# A helical minibinder against a Phytophthora Barwin domain

This site on a Barwin domain-containing protein from Phytophthora posed a mixed chemical problem. Tyrosine and phenylalanine rings lay among charged side chains and loops with accessible backbone, so a binder had to cover the rings without leaving nearby polar groups short of partners.

Target sequence: MKPAHYLVSALVALSATTGSAAESAPTTASYHYYDGVPYYSTACNTPFPGGSIDRITAYTNLGKDLICGDCVQITNLRTNAKITVKVVDMGGSIFDLSFQAFKALDTDGTGYRDGHLDITYSKTPCSGTTTTPPTTTPPTTTRPTTTPSTTSPTTTVSNPTCGTCKACLRTYPGGTQCLATAAKVECDAWGAGYTWC

Starting binder, 83 residues: GIDKLLKLDRKFKKLVDEDVKKQEKPGDVSPKVEEELQKIHKEIVKEMKTLSKEKREEIYEIKRGNPGLSRLELLDKIEKELG

Here is the predicted structure of the unmutated complex.
Amino acid sequence: MKPAHYLVSALVALSATTGSAAESAPTTASYHYYDGVPYYSTACNTPFPGGSIDRITAYTNLGKDLICGDCVQITNLRTNAKITVKVVDMGGSIFDLSFQAFKALDTDGTGYRDGHLDITYSKTPCSGTTTTPPTTTPPTTTRPTTTPSTTSPTTTVSNPTCGTCKACLRTYPGGTQCLATAAKVECDAWGAGYTWC
Amino acid sequence: GIDKLLKLDRKFKKLVDEDVKKQEKPGDVSPKVEEELQKIHKEIVKEMKTLSKEKREEIYEIKRGNPGLSRLELLDKIEKELG
């Protein structure tokens, strides 16, 4: 008898597929306006889901981990909202979602303000190109206060680079970013550039 | 060139900021503002096509390498490095 999984949250990527790819490390999505752009003028020349620009994206590394026509479930790391989009174009950023897809994923509006979202993604079957209902819960975000099961010494009261971050701190050449919705186990698995505070 | 691209991007950001201030619900984009943003975006795309492939890639590398910078910080960095 197979264990059944039910989707609600960040581990939904696990329930979407048989033999699917693992969830990606944190990356970014920006947006592009595809209004009036027919599918045959995009780099992939592949029909859009439902004949519409609502759930499409460009991707910068076409031919590597994702190819034309692949579908991905994208998780907004800030709000845990999820959407599924089809890769239809080559982008200069990592993901360039249609604005319609970006807006659906940007459930707290901070992505529109900032011009990008922090995301993870995983491959998924295209038959599931729908929006996960937005998470509108007021600040009852339960930050997992995890039991550390680590090999490292743990007496660090504060990490000097953590500042006010009490979650997964991403460090990159342009600065730092606190990933409030990432679980400790995910943060630790992401390795270099990520520090649990 | 880069100067015109930066001017268009700053105009885009200014409209976004003004729209965000007026939002009744987070994530609501005014239809009138969205129409103007689409027009500016088309001009940005056209202006990007006037740049060399190498210059476009330099801009994208700055964007990809600095995911935590605000839009204005990113524009300032592009201007400083490429302007």

All structures and binding outcomes here were predicted by computer, and none was measured.

At the start, binder helices 1 and 2 lay across target Y31, Y33, F99 and Y112, while helix 3 and the following loop reached target G92 to I94, T28 and H116. Each round made replacements in the parent sequence, meaning the best design up to that point.

## The edges of the aromatic surface

In round 1, V33R in binder helix 2 lowered predicted affinity. The valine had grazed target Y112, whereas the arginine found no lasting partner, and binder V29 lost contact with target F99. A long, charged side chain may have unsettled this nonpolar corner, and it was not kept.

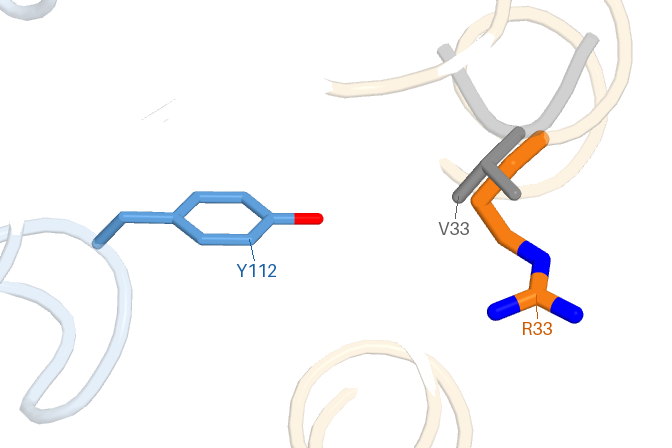
V33R beside target Y112, with the old side chain gray, the new one orange and target residues blue. Only one of the repeated predictions is pictured each time, with dashes for its possible hydrogen bonds; the text follows the consensus of the predictions, so the two can differ.

Round 2 assessed R71H in helix 4, and the modelled binder performed much like the parent sequence, which stayed in place. The arginine had brushed target Y31, D114 and G115, while the histidine brushed only D114. Binder K13 also gained a hydrogen bond to the backbone of target R113, with no evident net benefit.

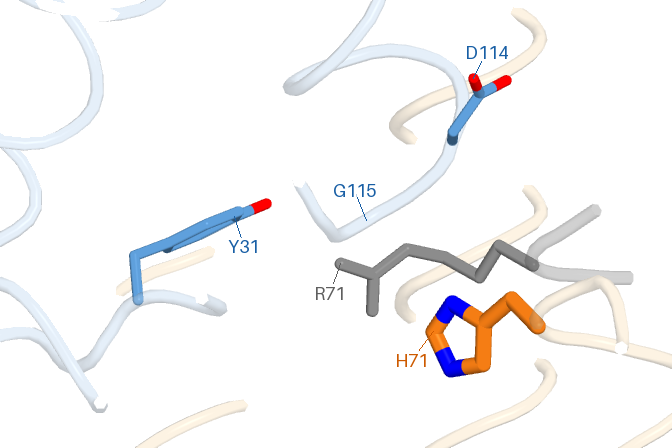
R71H with target Y31, D114 and G115.

When R64Y was put into helix 3 in round 3, predicted affinity fell. The arginine had hydrogen-bonded to the backbone of target G92 and rested against S93 and I94. The tyrosine lay against G92 and S93 without that bond, the binder shifted, and its P67 left target T28. A rigid ring probably could not reproduce the reach and bonding geometry of arginine.

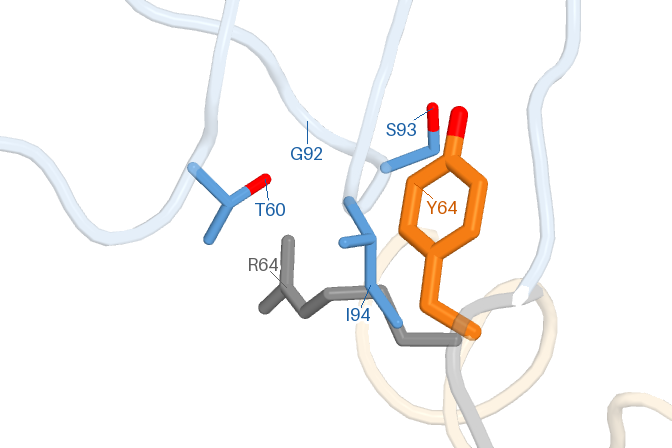
R64Y with target T60, G92, S93 and I94.

## The tyrosine contacts and the loop after helix 3

Against the target, the V16W/D19V/P67L form of round 4 was predicted to perform far worse than the parent sequence. In helix 1, V16 had covered target Y112 and D19 had hydrogen-bonded to it, while loop residue P67 had met target T28 and H116. The variant could not be placed reliably. Crowding Y112 while removing its polar partner was a plausible cause, but no replacement was tested alone.

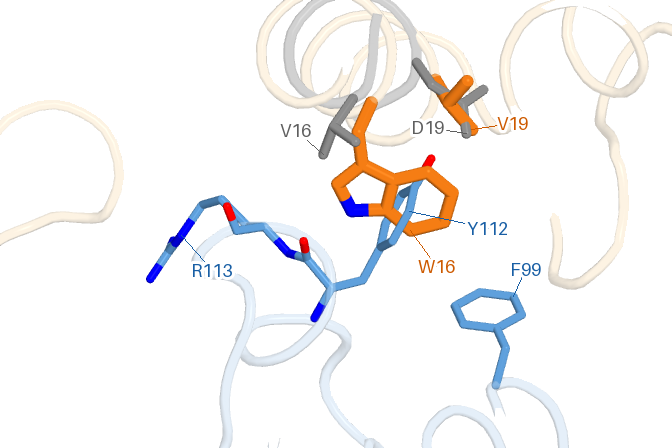
V16W/D19V laid onto the earlier design's pose, with target F99, Y112 and R113.

In round 5, P67K/S70T in the loop after helix 3 kept predicted binding about steady and was not adopted. The lysine retained the proline's contact with target T28 but lost the backbone hydrogen bond to H116. Neither serine nor threonine at binder position 70 engaged the target consistently. Binder H41 gained a hydrogen bond to the backbone of target Y33, which may have offset the loss.

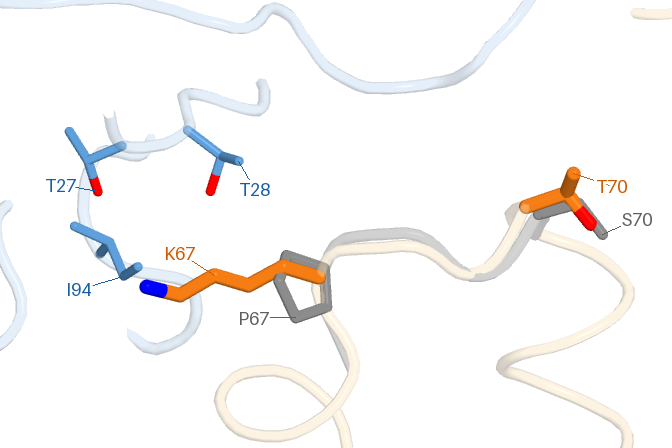
P67K/S70T near target T27, T28 and I94, with the old binder laid onto the new pose.

Round 6 assessed D19G/Q23M/H41W, and in the prediction the binder fell far short of the parent sequence. Binder D19 had bonded to target Y112, which loop residue Q23 skimmed. H41 in helix 2 had bonded to target H32 and nestled against H32 and Y33. No dependable pose emerged. Glycine removed a bonding side chain and tryptophan may have been too bulky, but their effects could not be separated.

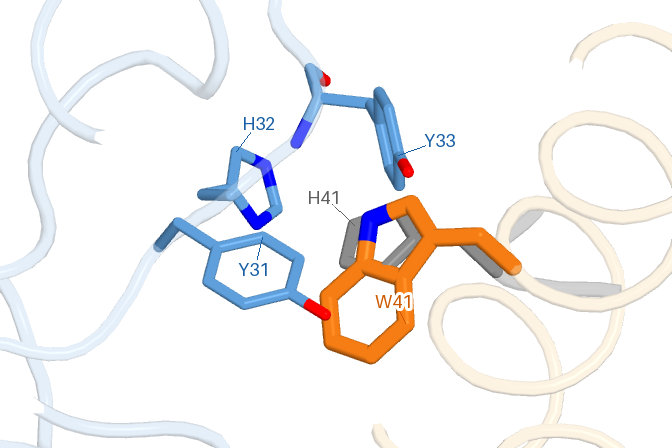
H41W laid onto the earlier design's pose, with target Y31, H32 and Y33.

## The periphery of helices 1 and 2

In silico, E43K/S70T in round 7 left affinity essentially unaltered, and the parent sequence was retained. Neither position, in helix 2 and the later loop respectively, held a stable target contact before or after. Binder P67 lost its contact with target T28, suggesting that this contact contributed little.

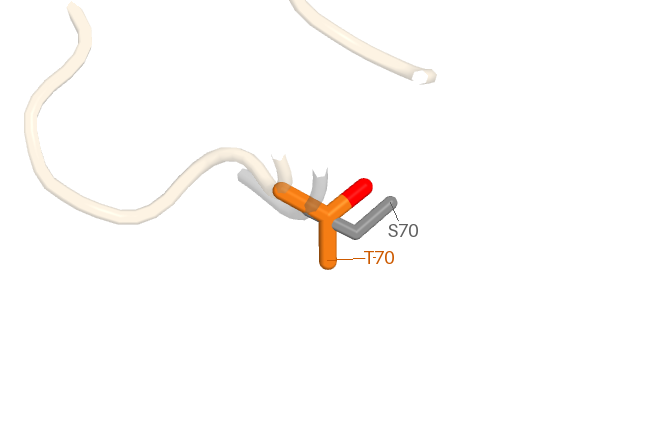
S70T, with no target residue close enough to be drawn.

When L8I/K13Q/S30D was put into the binder in round 8, predicted affinity rose, and the variant became the parent sequence. In helix 1, Q13 hydrogen-bonded to the backbone of target R113, which the lysine had only grazed. Position 8 in that helix and loop position 30 remained without steady target contacts. Elsewhere, binder E34 gained a salt bridge with target K103 and binder R71 bonded backbone to backbone with target D114, while P67 left target T28. The gain may have come partly from a subtle reseating, and no single replacement could be credited.

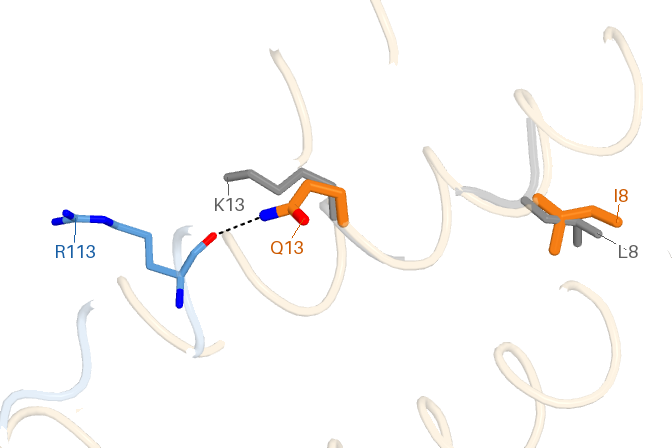
K13Q and L8I with target R113.

## Around target Y33, F99 and R113

Against the target, the Q38P/R71Y form of round 9 performed far worse in the model than the new parent sequence. Q38 in helix 2 had lain against target Y33 and D35 and hydrogen-bonded to D35, whereas proline kept only Y33. Binder V29 also lost target F99. Since Y71 preserved the backbone bond to target D114, suspicion fell more on the proline, which tends to distort helices, although it was not tested alone.

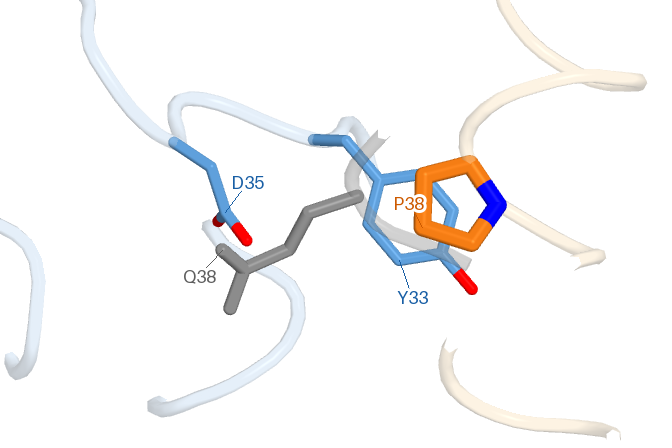
Q38P with target Y33 and D35.

In round 10, V29D/K63R/R71K sharply lowered predicted binding and left no trustworthy pose. Binder loop residue V29 had sat against target F99 and Y112, K63 in helix 3 had skimmed target S93, and R71 had made the backbone bond to target D114. Placing a carboxylate against aromatic rings seemed the likeliest cause, since the accompanying replacements conserved charge.

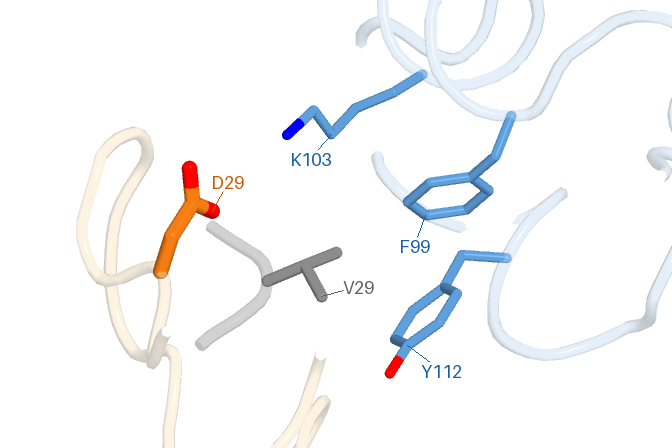
V29D laid onto the earlier design's pose, with target F99, K103 and Y112.

In silico, Q13I alone raised affinity in round 11, and it was carried forward. The glutamine's hydrogen bond to the backbone of target R113 disappeared, and the isoleucine made no persistent target contact, so the contacts did not explain the gain. Isoleucine may have improved packing within the binder. As round 2 had hinted, the bond to R113 appeared to be worth little.

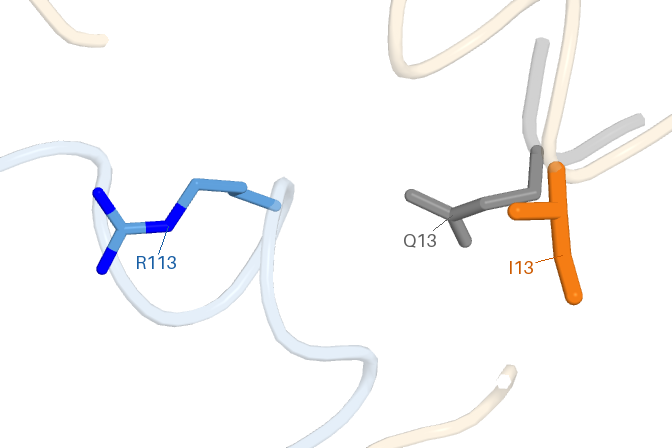
Q13I with target R113.

## Around target Y31 and the G92 loop

Round 12 assessed F12L/E34D/R71F, and the binder was predicted to underperform the parent sequence by a wide margin. F12 in helix 1 had covered target Y31 and Y33, E34 in helix 2 had leaned on target F99, and R71 had bonded to the backbone of target D114. The variant's placement was too uncertain to give new contacts. Smaller side chains at 12 and 34 may have left the target's rings uncovered, though R71F could also have contributed.

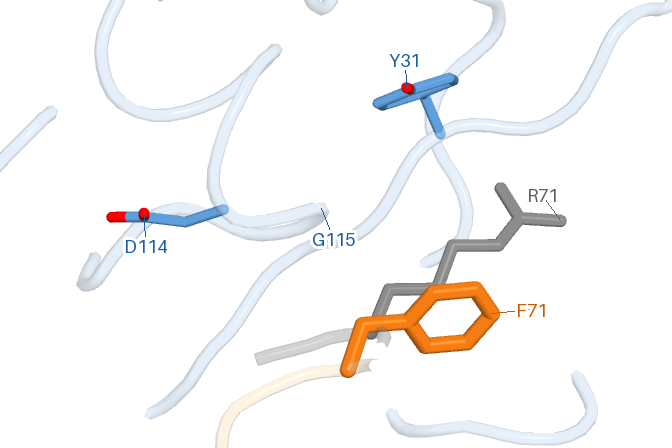
R71F laid onto the earlier design's pose, with target Y31, D114 and G115.

When K42G/R64E was put into the binder in round 13, computed affinity fell. Glycine in helix 2 gave up the lysine's faint contact with target D35. Glutamate at 64 still touched target I94 but lost S93 and the hydrogen bond to the G92 backbone. That loss echoed round 3 and pointed to a need for arginine, although glycine might also have loosened its helix.

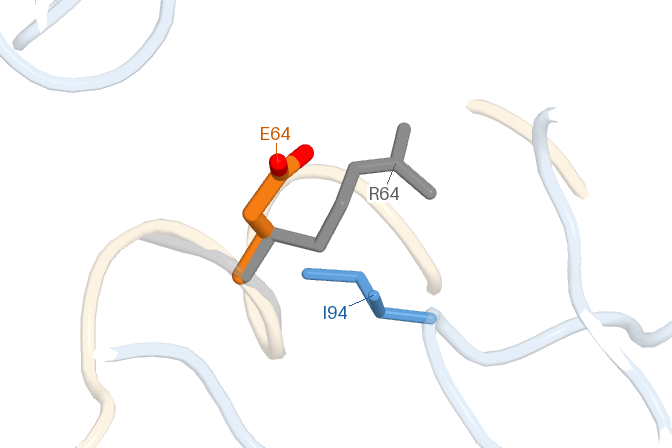
R64E near target I94, with the old binder laid onto the new pose.

Against the target, the F12I form of round 14 was predicted to perform far worse than the parent sequence. Phenylalanine had spanned target Y31 and Y33, while isoleucine scarcely reached Y31. Contacts gained by binder P26 with target D108 and by binder P67 with target T28 did not compensate. This lone replacement suggested that hydrophobicity was not enough, and that the tyrosines called for a broad, flat ring.

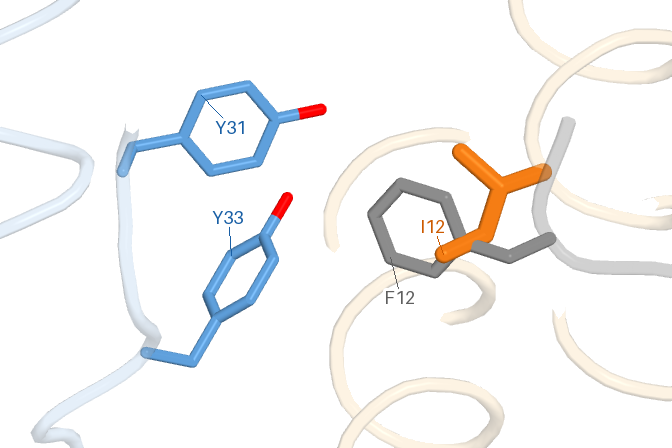
F12I with target Y31 and Y33.

## The loop facing target D114 and H116

In round 15, P67K/S70T raised predicted binding and was adopted. In this parent sequence, P67 had only skimmed target T28 and H116, and S70 had only skimmed D114 and H116. The lysine lay along target T28 and I94 and made a backbone hydrogen bond to H116, while the threonine settled against D114. The same pair had been neutral in round 5, so the intervening replacements may have positioned the loop to make use of it.

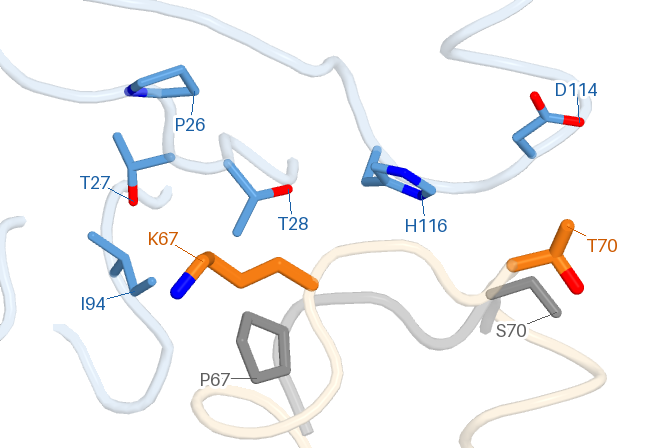
P67K/S70T with target P26, T27, T28, I94, D114 and H116.

## The interface as a whole

The best design came from round 15. It carried L8I/K13I/S30D/P67K/S70T and was predicted to bind far better than the start, with a confidently modelled interface.

Final sequence: GIDKLLKIDRKFIKLVDEDVKKQEKPGDVDPKVEEELQKIHKEIVKEMKTLSKEKREEIYEIKRGNKGLTRLELLDKIEKELG

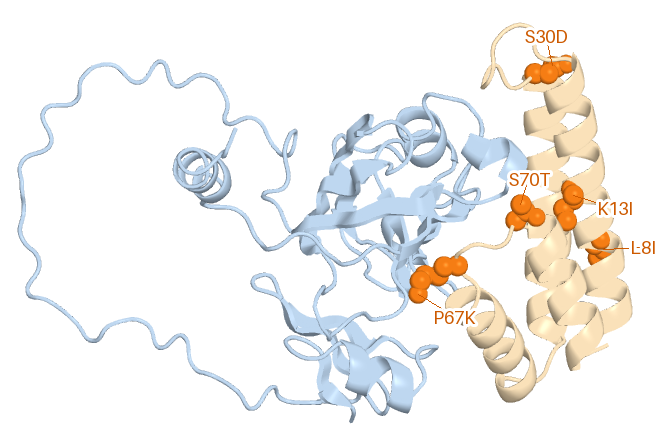
The whole final complex, with the target pale blue, the binder pale orange and side chains that differ from the start as orange spheres.

The predictions favored a binder that covered the target's rings and hydrogen-bonded to its loops. The clearest evidence supported phenylalanine at binder position 12, over target Y31 and Y33, and arginine at 64, reaching the backbone of target G92. Binder V16, V20, V29 and L37 gave target Y112 aliphatic cover, with D19 as its polar partner. Binder E34 met target F99, while Q38 and H41 together faced target H32, Y33 and D35. Support for these other positions came only from contacts or combined replacements.

The predictions also favored isoleucine over glutamine at 13 and, in that later background, lysine at 67 with threonine at 70, where binder K67, L69 and R71 made backbone hydrogen bonds with target H116 or D114. They disfavored isoleucine at 12, arginine at 33 and tyrosine at 64. Less certainly, they argued against acidic residues at 29 or 64, proline at 38, tryptophan at 16 or 41, and the loss of aspartate at 19.